Shaping a helical minibinder against bacillolysin

The binder covered a largely helical surface of bacillolysin from Actinomycetes, where nonpolar and aromatic side chains lay among a few charged ones and beside a stretch of loops. It was a 77-residue minibinder that met this surface with two helices.

Target sequence: MIVHEYGHAVHHAQVPGFGTTPESGAIGEAFGDYLAVAVGTHAAGKYGWPVKADAACVADWDATGYSEAPHCLRRIDGTKTYADREGEVHADGEIWSRALLDIRTSLGARTADRIIVNAQFGFAPDTSFRDAALTTIATAEKMYGSGAAKAVRDAFRAREIPGV

Starting binder sequence: VDREDALKFISQYDRIRKIHAKFIEQLRKLKKTNPNPRPVKYYVKEINEFFEMLLEILRENFRERLKERRRRRRRRG

In silico complex, binder last:
Amino acid sequence: MIVHEYGHAVHHAQVPGFGTTPESGAIGEAFGDYLAVAVGTHAAGKYGWPVKADAACVADWDATGYSEAPHCLRRIDGTKTYADREGEVHADGEIWSRALLDIRTSLGARTADRIIVNAQFGFAPDTSFRDAALTTIATAEKMYGSGAAKAVRDAFRAREIPGV
Amino acid sequence: VDREDALKFISQYDRIRKIHAKFIEQLRKLKKTNPNPRPVKYYVKEINEFFEMLLEILRENFRERLKERRRRRRRRG
């Protein structure tokens, strides 16, 4: 989970004290998981080792010598929606990380990563899914125009995040 | 250049730079002790590229802030 932990550190450097509520904590977990999958997938493609058959699986990326389970800790390609919130940040993070994956699928890796990361500078430390989604949509529009903003909005609407 | 905007930029830049450096150090220690260091080497490269993207975004955000202040001053003058 080294890349996941890097994601937390980056997010806290962007927004000191981030993740003070269940929804903001879930967003933080989702970014760590997204980054772990994104970096692992890009590294495999660029440097010539096999992409895992289950590329959306969040596993311990350095675990070939440490973990024997062919088992996902979490997934970023799940089907959870806002109504599926449990109040547990790792489980609820799968709502947000699916939206991030959809953005990546729609806009491509480079564009999606830039939008996702830039938007995080604008999150309040106690943000809601709604407020974070609206900020991300606005960031996409500013950076790349209304087509990108629509793709981002559609991703969050598919998660049934209210007010988007 | 507004001093407050410059200090905010420097502070964010410094925090991110320090976090990145600490993480790269941790990866290099892991590489030395891991029986299969090849994936760690490539993760270092990818994390460095992500870091450069993050700094580029931060610099662009600062430039946009400066442009907004220049437009406001022109409208007043």

Every structure and effect described here was computed, and none rests on a binding measurement. Each variant was made from the running best, initially the starting design, and compared with it. All substitutions were in the binder.

The first variant combined N34→Y, Y42→V, Y43→S and I47→K, and was predicted to be strongly deleterious. No reliable binding pose emerged. Binder Y43 had rested against target V3, V39, G40, W49 and W61, and binder I47 against target Y6 and V39. Placing a small polar group and a charge on this nonpolar patch was a plausible cause.

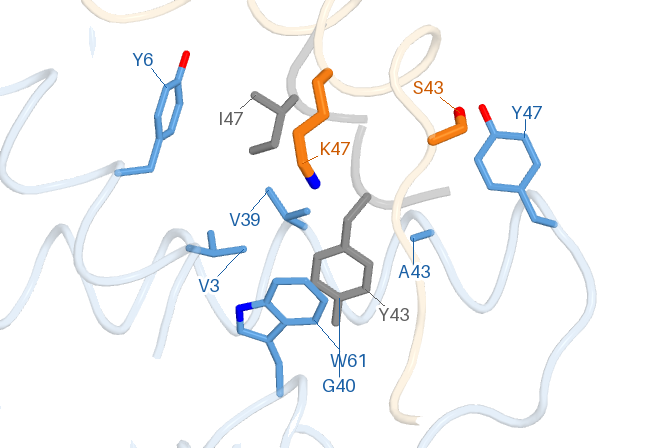
Y43→S and I47→K overlaid on the earlier pose near target Y6, V39 and W61, with old side chains gray, new ones orange and target residues blue. Dashes in these pictures mark polar contacts in a single prediction; a bond that most other predictions lack is treated as absent in the text.

F23→Y, E46→M and M53→Y together gave a far poorer predicted binder, again without a dependable pose. Binder F23 had lain against target I2 and Y6, and M53 against target D113, R114 and V117. Methionine could not reproduce the hydrogen bond from binder E46 to target H42, but that loss could not be separated from the effects of the two tyrosines.

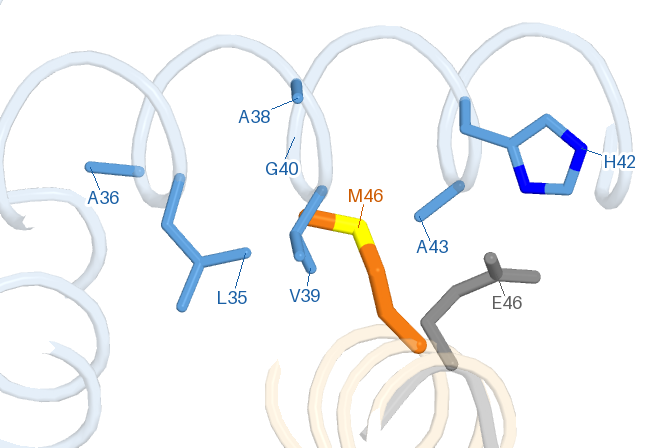
E46→M overlaid on the earlier pose near target V39, H42 and A43.

The variant carrying Q12→Y, K45→S, I47→A and E56→I was predicted to bind much more weakly, and its placement was uncertain. Alanine offered less nonpolar surface to target Y6 and V39, while isoleucine could not keep the salt bridge from binder E56 to target R114. Binder Q12 and K45 had touched target F121 and Y47, respectively.

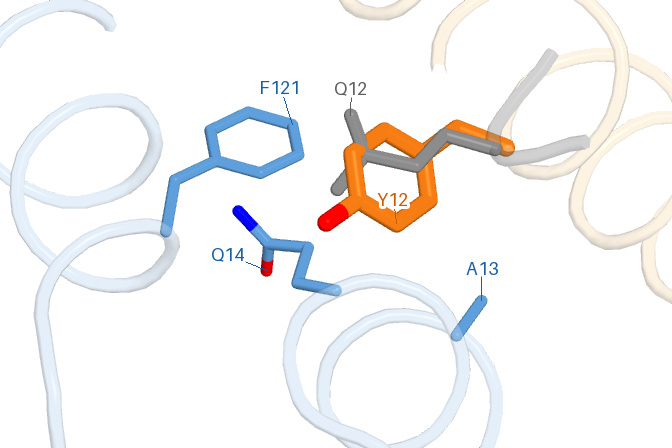
Q12→Y beside target A13, Q14 and F121.

R15→N, E46→L, I57→H and E64→W were predicted to weaken binding greatly, leaving no credible complex. The replaced binder residues had supplied hydrogen bonds, from R15 to the backbone of target A13 and from E46 to target H42. Histidine also brought polarity to the site where binder I57 had met target R114, N118 and F121.

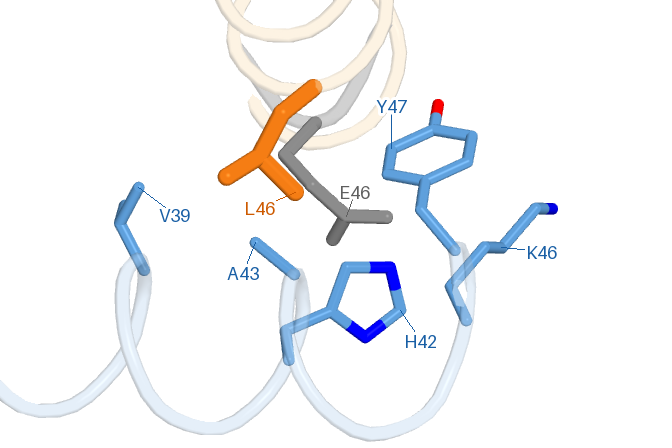
E46→L near target H42, A43 and Y47.

The pair L54→W and I57→L underperformed in silico. The tryptophan kept contact with target V10 and reached A13, Q14 and V117, but lost F121. The new leucine likewise traded target F121 for V117. Although binder N61 picked up F121, binder I16 lost it and R15 lost its hydrogen bond, suggesting that the bulky indole had disturbed the local fit.

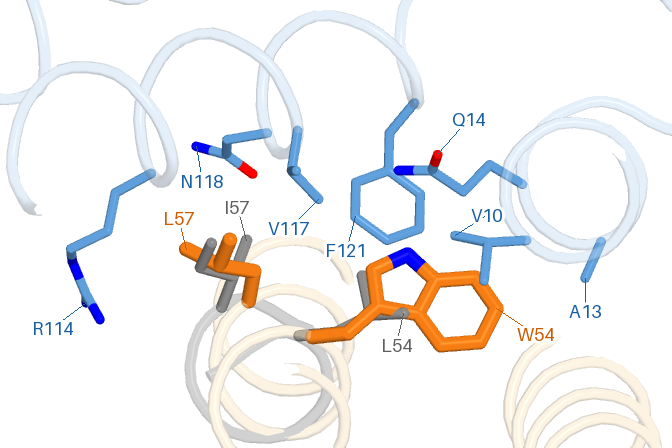
L54→W and I57→L among target V10, Q14, V117 and F121.

Q12→N, I47→F, M53→L and E64→Y were predicted to be highly deleterious, and no pose could be trusted. A phenyl ring may have been too large for the space binder I47 had filled beside target Y6 and V39. Leucine might also have fitted less well than flexible methionine along target R114 and V117.

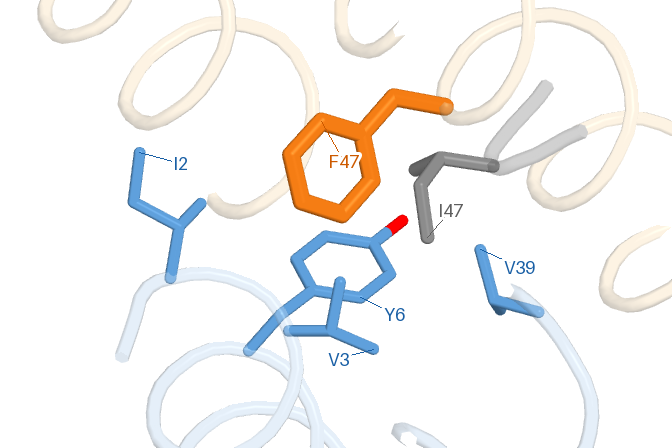
I47→F beside target V3, Y6 and V39.

Next came R15→L, I19→F and P39→F, which were predicted to strengthen binding and were carried into a new running best. Binder L15 replaced the hydrogen bond to target A13 with a nonpolar contact, and F19 extended beyond target A9 to Y6 and V10. Whereas proline had reached only target W49, binder F39 also met target A43, A44 and W61. Broader nonpolar burial probably helped, although no substitution could be credited alone.

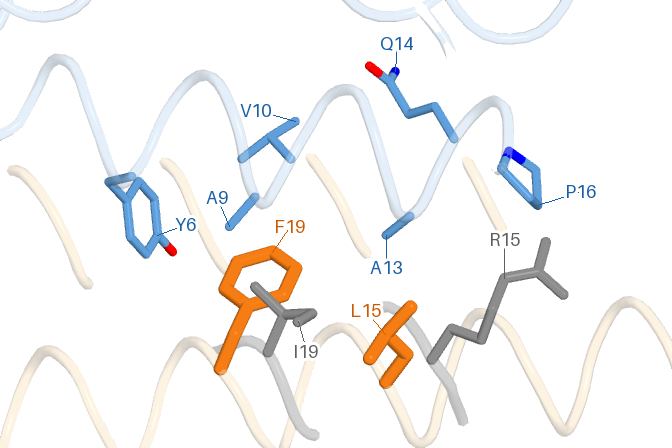
I19→F and R15→L along target Y6, A9, V10 and A13.

Adding I16→W, I57→F and N61→Y produced a much poorer predicted binder with no convincing pose. Binder I16 had touched target A13, I57 had fitted among target R114, V117, N118 and F121, and N61 had hydrogen-bonded to target N118. The larger aromatic side chains may have crowded this end of the interface.

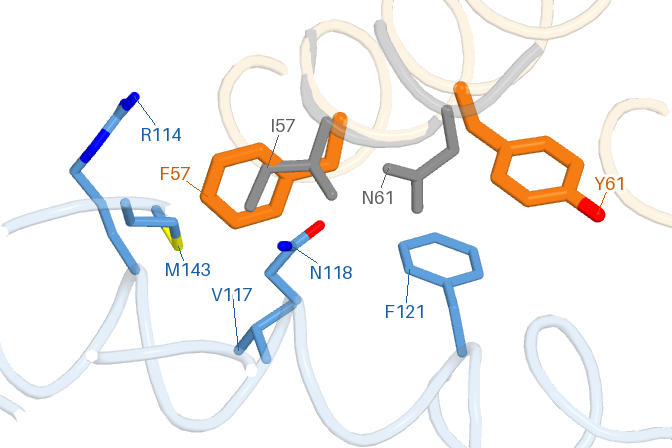
I57→F and N61→Y near target R114, N118 and F121.

The variant with N36→Y and I47→L was predicted to bind more tightly and became the running best. The immediate contacts did not explain why: binder position 36 lost target W49, and L47 kept target Y6 but gave up V3 and V39. Elsewhere, binder H20, F23 and L27 gained contacts with target Y6, E5 and I2, respectively, so the first helix may have seated better.

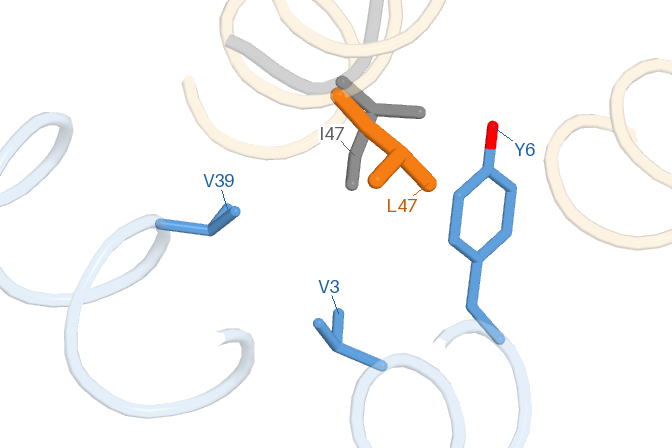
I47→L beside target V3, Y6 and V39.

Q12→M, F39→Q, Y42→W and F51→W underperformed badly in silico, yielding no reliable pose. Glutamine put a polar amide where binder F39 had nestled against target A43, A44, W49 and W61. Methionine lacked the amide of binder Q12, which had been hydrogen-bonded to the target A13 backbone, and the tryptophans added bulk near target Y47 and Y6.

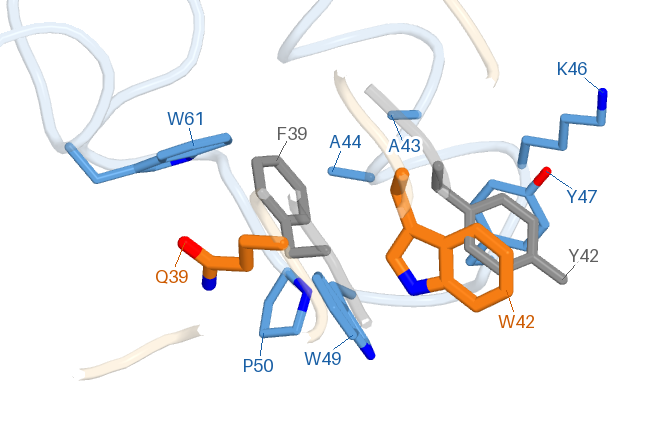
F39→Q and Y42→W near target Y47, W49 and W61.

I16→F with Q26→R was predicted to weaken binding. Binder F16 kept target A13 and added F121, while R26 lay against target I2, which glutamine had only grazed. These contacts did not account for the decline, and showed that touching more of the target need not improve a design.

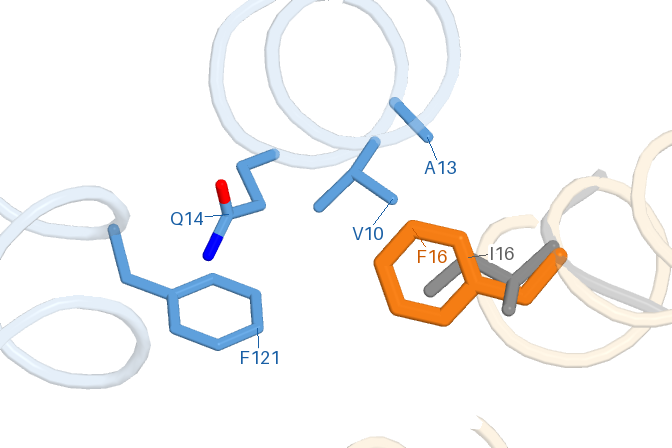
I16→F near target A13 and F121.

Y43→M, E46→A and I57→L were predicted to be beneficial, and all were retained. Binder M43 kept only target V39 of the tyrosine's partners. Binder A46 still touched target H42 but lost the hydrogen bond to it and a salt bridge to target K46, while L57 lost target F121. Relief of crowding, or of the cost of burying a charge, might have outweighed these losses. I57→L had also appeared in the poorer L54→W variant, so its effect could not be judged apart from its companions.

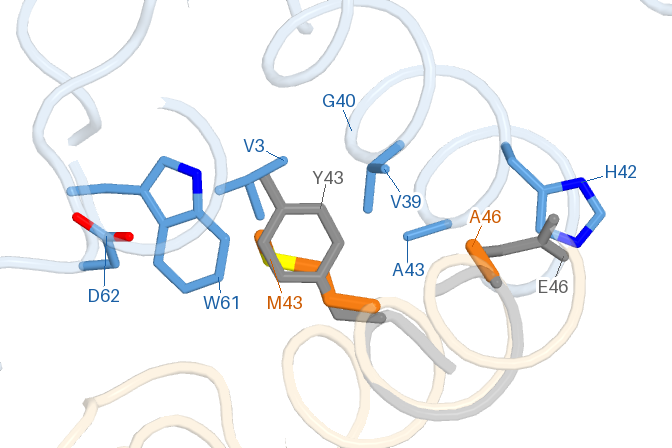
Y43→M and E46→A near target V39, H42 and W61.

The combination of L30→I, F50→H and E64→L was predicted to be severely deleterious. Binder I30 preserved contacts with target I2 and D62 and added T64, while L64 made no lasting contact. Binder H50, however, kept only target L35, losing Y6 and V117. A smaller, more polar ring probably suited this hydrophobic site poorly.

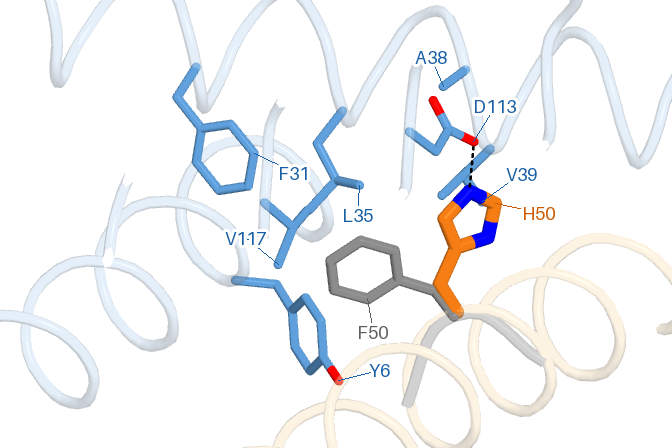
F50→H among target Y6, L35 and V117.

With F23→E, P35→V and F39→L, the design was predicted to bind far more weakly. Binder E23 brought a charge against target I2 and Y6, and V35, like the proline, made no persistent contact. Binder L39 held target W49 but no longer reached G40, A43, A44 or W61. The hydrogen bond from binder N34 to the target W61 backbone also disappeared, consistent with a loosened grip on the loops.

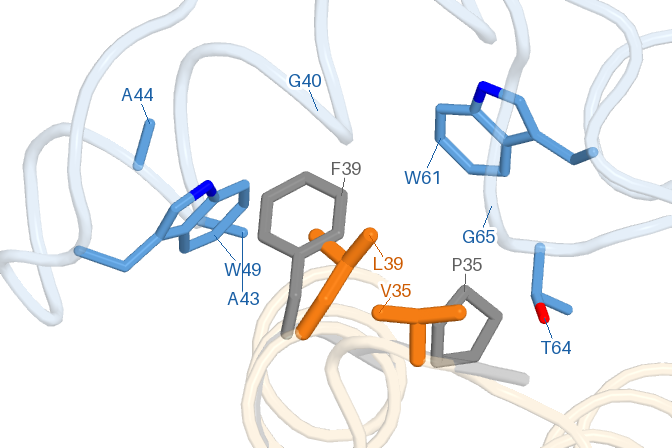
F39→L and P35→V near target A43, W49, W61 and T64.

F19→R, F23→W and F39→W made a poorer predicted binder. Binder R19 hydrogen-bonded to the backbone of target A9 but left Y6 and V10, while W23 added target I2 and A9. Despite its size, binder W39 lost target A44 and W61, and the hydrogen bond from binder N34 was again missing. Shape seemed to matter more than bulk at position 39.

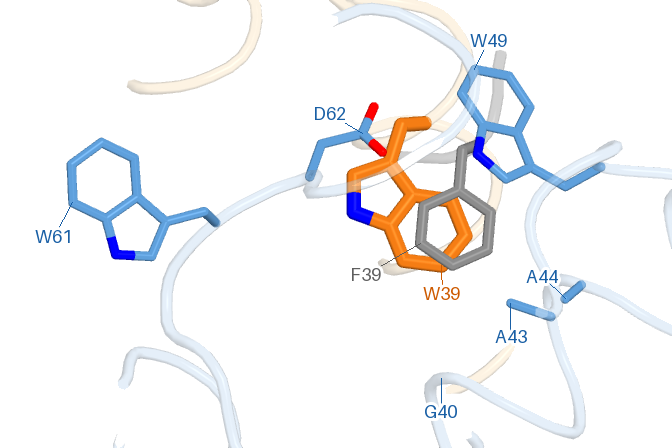
F39→W among target A43, A44, W49 and W61.

A variant bearing D2→E, F19→I, Y42→G and K45→E outperformed the running best in silico and replaced it. Binder E2 stayed clear of the target, and the restored I19 met target Y6 and A9 but not V10. Glycine gave up most of the tyrosine's contact with target A43 and Y47. Binder E45 formed a salt bridge to target K46 and a hydrogen bond to Y47, where lysine had made no stable contact. Reversing a charge beside a target lysine was a likely contributor, perhaps aided by the room left at position 42.

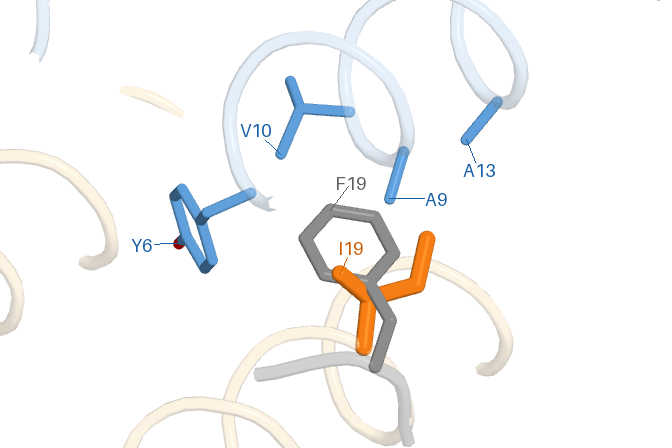
F19→I beside target Y6, A9 and V10.

R38→S, A46→F and F51→L were predicted to be neutral and were not kept. Binder S38 maintained contact with target Y47, L51 remained marginal to target Y6, and F46 added target A38 to V39 and H42. Such gains may have been offset in the first helix, where binder I19 lost target Y6, and Q26 and L30 lost target I2.

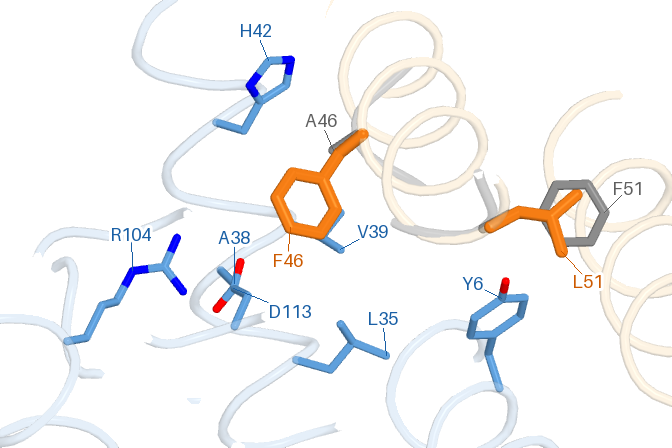
A46→F and F51→L near target Y6, A38, V39 and H42.

Y36→V with F50→M was predicted to be deleterious. Valine touched target P50 as tyrosine had. Binder M50 kept target L35 and reached D113, but lost Y6, F31 and V117, and binder N34 lost its hydrogen bond. As with histidine, the result suggested that this pocket preferred a phenyl ring.

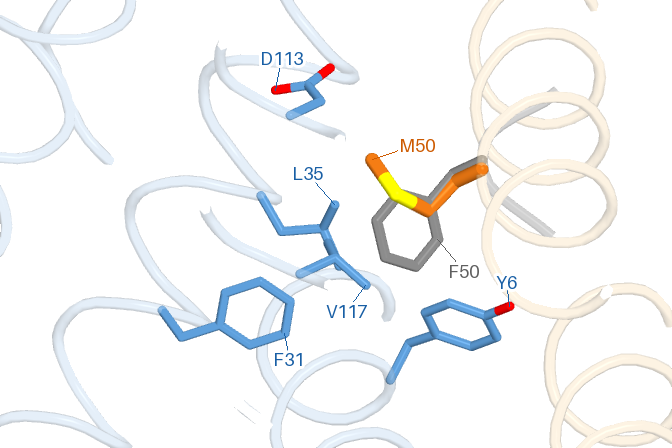
F50→M among target Y6, F31, L35 and V117.

The best design overall was therefore the one completed by D2→E, F19→I, Y42→G and K45→E. It also retained R15→L, N36→Y, P39→F, Y43→M, E46→A, I47→L and I57→L. It was a far better predicted binder than the starting design, with a confidently modelled interface.

Final binder sequence: VEREDALKFISQYDLIRKIHAKFIEQLRKLKKTNPYPRFVKGMVEALNEFFEMLLELLRENFRERLKERRRRRRRRG

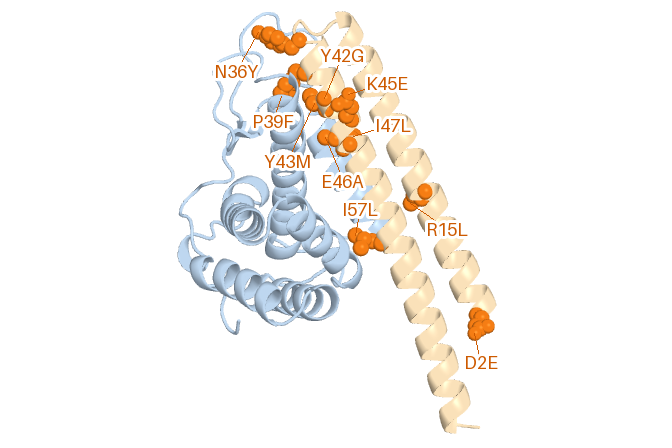
The final complex, with the target pale blue, the binder pale orange and side chains that differ from the start shown as orange spheres.

The predictions favored a nonpolar interface built around phenylalanines: binder F23 against target I2, E5, Y6 and A9; F39 against target A43, A44, W49 and W61; and F50 among target Y6, F31, L35 and V117. Every variant that replaced one of these fared worse, although always with other substitutions present. Around them, moderately sized nonpolar side chains suited binder positions 15, 19, 43, 47, 53, 54 and 57. Small residues sufficed at binder positions 42 and 46, though 46 also accepted phenylalanine.

Polar partners completed the favored interface: binder E45 with target K46 and Y47, E60 with target R114, H20 with target Y6, N61 with target N118, and Q12 and N34 with the target backbone. The predictions argued against charged or polar replacements at binder positions 19, 23, 39, 47 and 50, and against aromatic bulk at 16, 47, 54 and 57. A close fit appeared to serve this target better than larger side chains or additional contacts alone.